# Antibody mutations against a KTSC domain-containing protein

The target was a KTSC domain-containing protein from a Verrucomicrobiota bacterium.

Target sequence: MNMYAHPVKLAAVDAEMFESVGYVDGSRSLFIKFRNAPALCFEKVPRFRYQGLLAAPRKDAYYKTFIKDQFIAKAVEFPAAG

Starting antibody Fv, numbered sequentially along each chain: VH: EVQLQQSGPELVQPGASVKISCKTSGYDFTSHYMHWVKQSHGKSLEWIGGIYPGDGDTSYKQSFKDKATLTVDKSSSTAYMELNSLTSEDSAVYYCATWNTTYWGQGTLVTVSA VL: DILLTQSPAILSVSPGERVSFSCRASQSIGFNLHWFQQRINGSPRLLIEYVAIRESGIPSRFSGSGSGTDFTLTINSVESEDIADYYCQQRDETSMTFGSGTKLEIK

Predicted complex (target, then binder):
């Protein structure tokens, strides 16, 4: 049984590798939409890492240092609005 | 930075066993699967199995279930693979790799000579 | 079991040419397809993950595309340092599969 997926709001960001990010507190999920590539969902991400990514002056470097190799990722397809 | 350092090359006789080590640093070893990969004769890469160091849970490719045994030592952040009952078909380079396969060990050459 | 079929086995091209590597999965794997380079005597090197996300330090001449069962790695303008074997991979947390590989030769 699947719970209803909450809409994930993605905020546009100024980065070379990715174009937008989003966070869902309930599931501790960090979503990153990469440029010309699928979105990834990173699991079990503390909120302060999402906040740090948003605040970082060099977001690609922050991602590489604190996200990419620290959390499990899965490719995601966002459901169509029903 | 993340590093995986493997033990050195092994020359062994048929029927023997060998145990290869992969010492890790730069990430939380206990929270992610470690994988092992075989490469024979400059051929394609073949996954052997993986181990979750946190609880020792293992997953093996069917063909390696009776050949390889994966273990870890959490206190030294080191993964091990033991290959038993060696034959010439086991001669290969063996790699360890992180869960996301971004980082690989340098490889360990195992040569089984008659 | 998921099988990955790479074709052709060997690509022989001149420097500066555009080349494409094909990988086909025996069943849909969504976007869980990754590409590796392996130079002679080297360890595998992750180039692209999740179809199109280049690893840090990988030149922009490398790109990937596809979804489901059909995937392509492309080098826009081949350079001599690109001589290597190229593998596709699918993985989840507990297992993975590699393709048979394509050798790139420069002539």

All structures and effects were computed by comparing predicted interfaces, and none was measured.

## CDR-H3 and the light-chain loops

The first variant, heavy-chain T102->N with light-chain T94->I, ranked lower than the starting design. In CDR-H3, T102 had hydrogen-bonded to target K68, while T94 in CDR-L3 had no consistent contact. The model could not place the variant reliably, leaving the cause unclear.

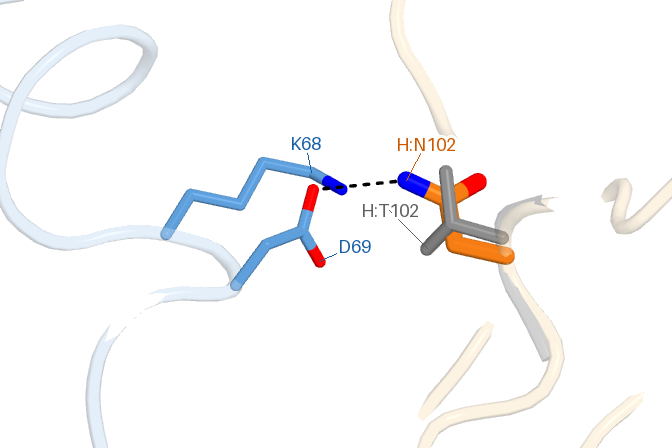
Heavy-chain T102->N near target K68 and D69, with the old side chain gray, the new one orange and target residues blue. Throughout, dashed lines are the polar contacts of just the one model drawn; a bond that most other predictions lack is treated as absent in the text.

Light-chain A52->W, S56->W and E93->I together were predicted to bind worse. In CDR-L2, A52 had rested against target A37 and S56 had hydrogen-bonded to the helix residue K64, while E93 only grazed target I72. No dependable complex emerged, perhaps because two tryptophans were too bulky for sites that had held small residues.

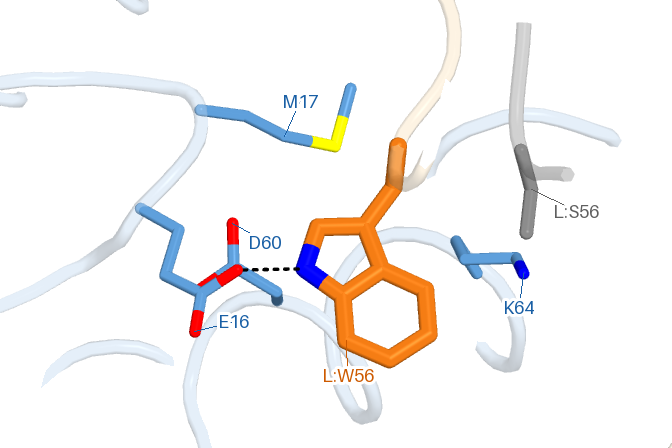
Light-chain S56->W with target E16, M17, D60 and K64.

Heavy-chain W99->I with light-chain F31->L and R54->L ranked far lower. W99 had lain against target D69 and F31 against target P38 and E77, whereas R54 only brushed target M17. Removing two aromatic rings may have cost useful contact surface, but the variant's position was too uncertain to tell.

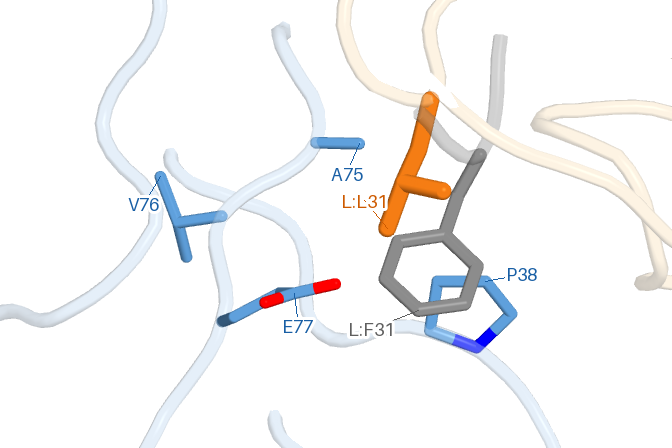
Light-chain F31->L with target P38, A75, V76 and E77.

Heavy-chain N100->R plus light-chain E93->V made binding much less likely, by the model. N100 had hydrogen-bonded to target D69, and E93 had contributed little contact. Arginine can pair with aspartate, but here its length and the neighboring positive charge of target K68 may have worked against it. No reliable arrangement was found.

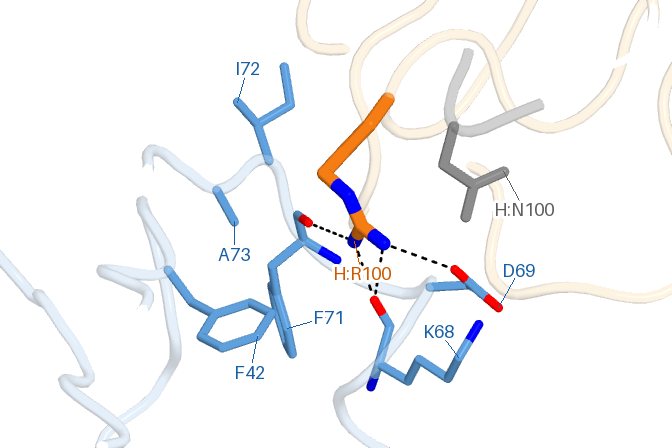
Heavy-chain N100->R with target F42, K68, D69, F71, I72 and A73.

The pair heavy-chain W99->R and light-chain E55->N was predicted to bind far worse, again without a settled position. W99 had contacted target D69, and E55 had formed a salt bridge with target K68. Removing that negative charge while adding a positive one plausibly made a poorer match for the lysine.

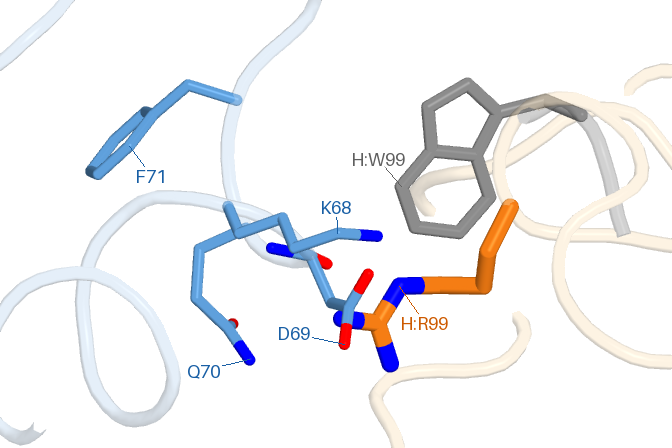
Heavy-chain W99->R, overlaid on the earlier design's pose, with target K68, D69, Q70 and F71.

## The heavy chain around target D69 and Q70

Heavy-chain W99->T with T102->N ranked higher than the start and became the working design. Tryptophan had only leaned on target D69, whereas threonine hydrogen-bonded to its backbone and contacted target D69, F71 and I72. Its compact shape, offering both a hydroxyl and a methyl group, seemed to suit this partly polar, partly hydrophobic loop. N102 gave up the bond to target K68 and only skimmed D69.

The antibody also shifted, bringing heavy-chain S31, H32 and Y33 against target Q70, D69 and I72, respectively. It lost the bonds from heavy-chain Y103 to target D69, light-chain E49 to target K68 and light-chain Y50 to the target A73 backbone. T102->N had also appeared in a lower-ranked variant, so its companion mutation evidently mattered.

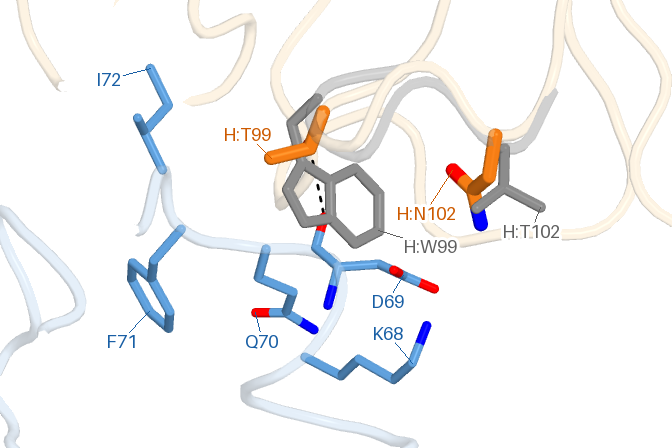
Heavy-chain W99->T and T102->N, with the old binder overlaid on the new pose, beside target K68, D69, Q70, F71 and I72.

With heavy-chain Y52->G and light-chain F31->M, the next variant was predicted to bind worse than the working design. Glycine lost the tyrosine's faint contact with target Q70, while methionine still met target P38. Several backbone hydrogen bonds appeared elsewhere, but heavy-chain T99 lost both its bond and its packing with target D69, which may have outweighed them.

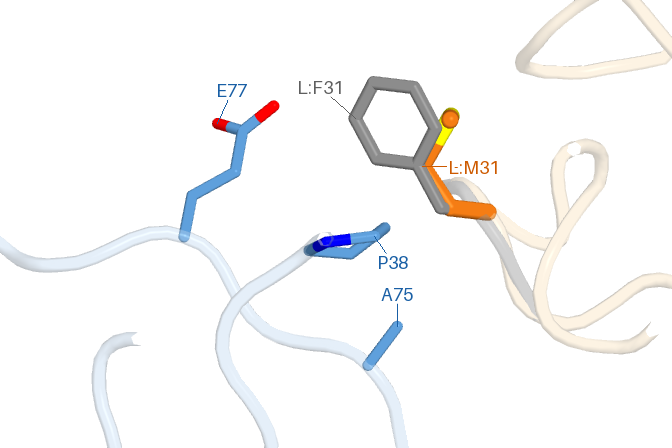
Light-chain F31->M with target P38, A75 and E77.

Heavy-chain H32->S and G54->R with light-chain T94->I ranked far higher, and all three were carried forward. In CDR-H1, histidine had rested against target D69 and Q70, whereas the smaller serine hydrogen-bonded to Q70. Position 54 had no lasting contact before or after, and I94 only reached the edge of target I72.

New hydrogen bonds joined the heavy-chain D28 backbone to target Q70, heavy-chain Y33 to target K44 and heavy-chain T98 to target D69. Some packing went, as did a salt bridge from heavy-chain D57 to target K44. Serine may have made room for this polar network, though its effect was not isolated.

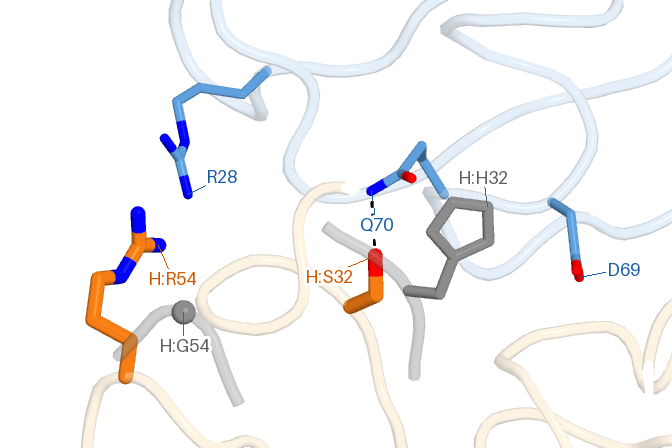
Heavy-chain H32->S and G54->R with target R28, D69 and Q70.

## Contacts along the target's strands and the K68–I72 loop

Light-chain N32->D and Y50->D left the antibody much less likely to bind, by the model, which could no longer position it with confidence. N32 had hydrogen-bonded to the target A75 backbone, and Y50 had covered target L40 and K74. Aspartate lacks asparagine's side-chain hydrogen-bond donor and tyrosine's broad ring, so two negative charges probably suited these strands poorly, even with a lysine nearby.

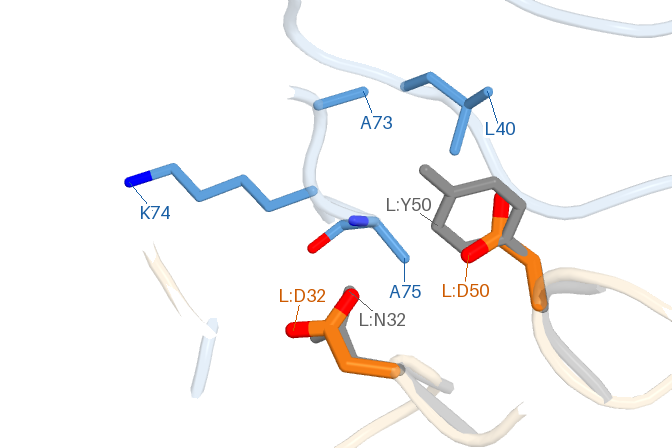
Light-chain Y50->D and N32->D, overlaid on the earlier design's pose, with target L40, A73, K74 and A75.

Heavy-chain Y33->F, T99->V and N100->S ranked lower. F33 still met target I72 but, lacking a hydroxyl, lost the bond to target K44. Likewise, V99 kept threonine's packing against target Q70, F71 and I72 but not its bond to the D69 backbone. N100 had bonded to the backbones of target K68 and F71, while serine engaged only D69. Some bonds formed elsewhere, but the result suggested that preserving shape was not enough without the original polar groups.

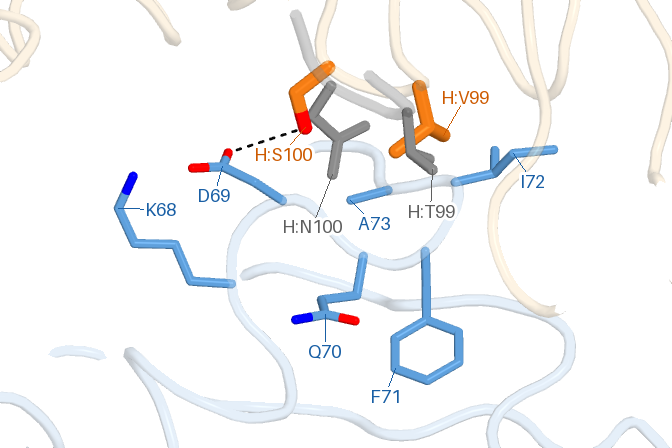
Heavy-chain T99->V and N100->S with target K68, D69, Q70, F71, I72 and A73.

A variant carrying heavy-chain R54->I and N100->I with light-chain F31->L was predicted to bind much worse. Position 54 remained out of contact, and L31 still touched target P38. I100 merely sat against target D69, with none of asparagine's hydrogen bonds. The antibody moved, lost two bonds to target Q70 and brought light-chain E49 near the like-charged target D69. Losing the polar anchor at position 100 was a plausible cause.

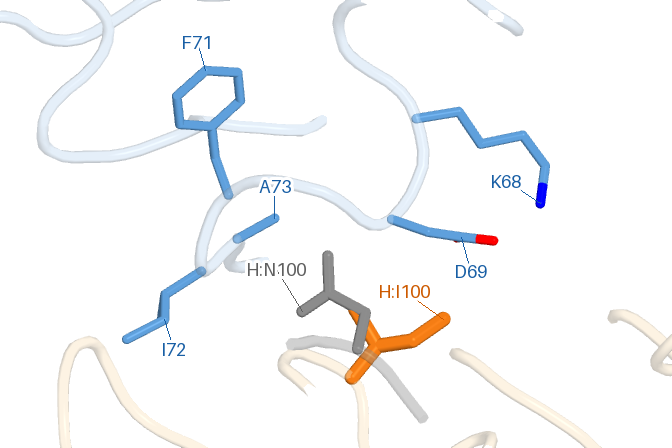
Heavy-chain N100->I with target K68, D69, F71, I72 and A73.

Heavy-chain T98->K and T99->Y with light-chain F31->V also ranked far lower. K98 bonded to the target D69 backbone and formed no salt bridge, despite the opposite charges. Y99 kept contact with target F71 and I72 but bonded to the backbone of A73 instead of D69, while V31 stayed on target P38. Heavy-chain S32 lost its bond to target Q70, and N100 its bond to the K68 backbone, suggesting that the larger side chains disturbed their neighbors.

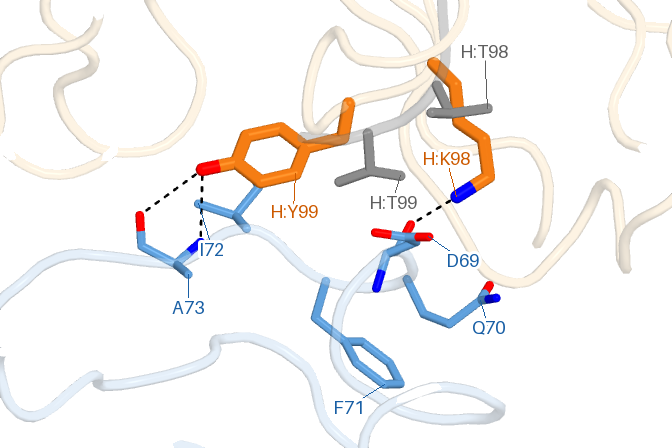
Heavy-chain T99->Y and T98->K with target D69, Q70, F71, I72 and A73.

The model judged heavy-chain Y27->H and N100->Q with light-chain Y50->L far less likely to bind and found no convincing placement. Y27 had only grazed target Q70. Glutamine kept the amide of N100 but added a carbon, possibly overshooting the target K68 and F71 backbones. Leucine removed the ring that had covered target L40 and K74.

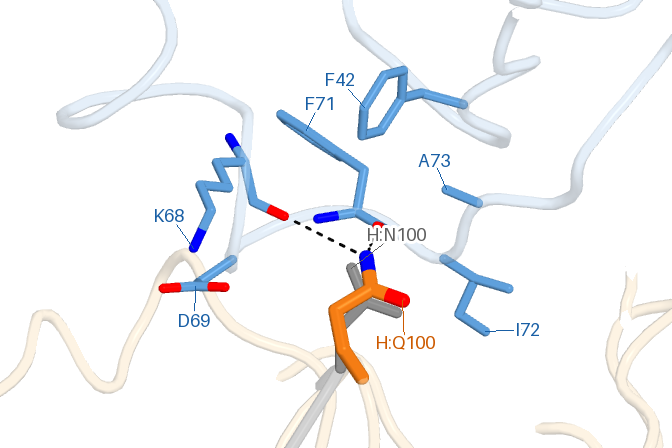
Heavy-chain N100->Q with target F42, K68, D69, F71, I72 and A73.

## CDR-H2, CDR-H3 and CDR-L2

Heavy-chain Y52->M and T98->L were together predicted to bind far worse. Neither residue at position 52 held a contact. T98 had hydrogen-bonded to target D69, but leucine could not and lost touch with the target. Heavy-chain D28 and Y33 also lost their bonds to target Q70 and K44. Although other residues gained bonds to D69, the missing hydroxyl was the most direct explanation.

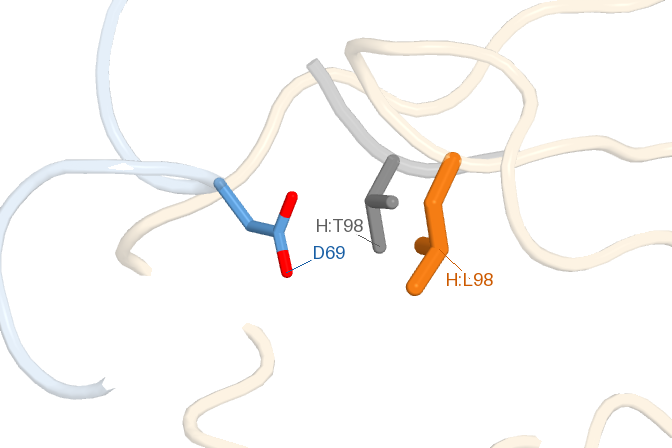
Heavy-chain T98->L with target D69.

Heavy-chain Y52->L with light-chain A52->L ranked higher and became the working design. Heavy-chain position 52 still made no regular contact. Light-chain A52, by now out of contact, gave way to a leucine that reached target A37 and P38. Light-chain Y50 and I53 gained packing against target A75 and F34, although heavy-chain Y33 lost its bond to target K44. Leucine appeared to fill a hydrophobic gap with less bulk than the tryptophan tried earlier, though neither was tested alone.

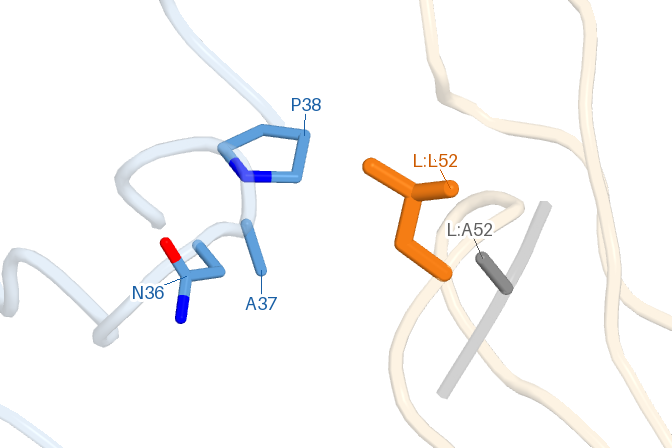
Light-chain A52->L with target N36, A37 and P38.

## What the target wants

That last variant was the best overall, ranking far higher than the start with a confidently predicted interface. It carried heavy-chain H32->S, Y52->L, G54->R, W99->T and T102->N, plus light-chain A52->L and T94->I.

Final sequences: VH: EVQLQQSGPELVQPGASVKISCKTSGYDFTSSYMHWVKQSHGKSLEWIGGILPRDGDTSYKQSFKDKATLTVDKSSSTAYMELNSLTSEDSAVYYCATTNTNYWGQGTLVTVSA VL: DILLTQSPAILSVSPGERVSFSCRASQSIGFNLHWFQQRINGSPRLLIEYVLIRESGIPSRFSGSGSGTDFTLTINSVESEDIADYYCQQRDEISMTFGSGTKLEIK

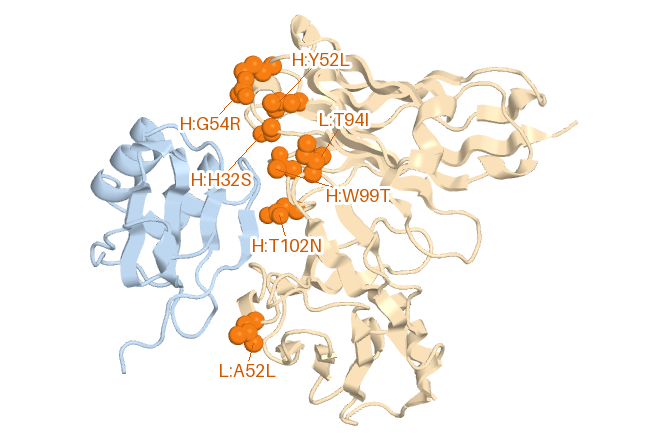
The whole final complex, with the target pale blue, the binder pale orange and side chains that differ from the start as orange spheres.

The predictions favored compact polar side chains against the target's K68–I72 loop. Heavy-chain S32 bonded to Q70, T98 to D69, T99 to the D69 backbone, N100 to the K68 and F71 backbones, and N102 to K68. Heavy-chain T99 and Y33 also covered target I72.

On the light chain, they favored aromatic or medium-sized hydrophobic residues at F31, Y50, L52 and I53, facing target F34, A37, P38, L40, K74 and A75. Light-chain N32 and S56 supplied hydrogen bonds to the target A75 backbone and K64, and the acidic E49 and E55 paired with target K68.

Because mutations came in groups, the warnings about single positions remained inferences. The predictions argued against long, positively charged or purely hydrophobic replacements at heavy-chain 98–100, and against any tested substitute for heavy-chain N100. They also disfavored removing the rings of light-chain F31 and Y50 or the charge of light-chain E55.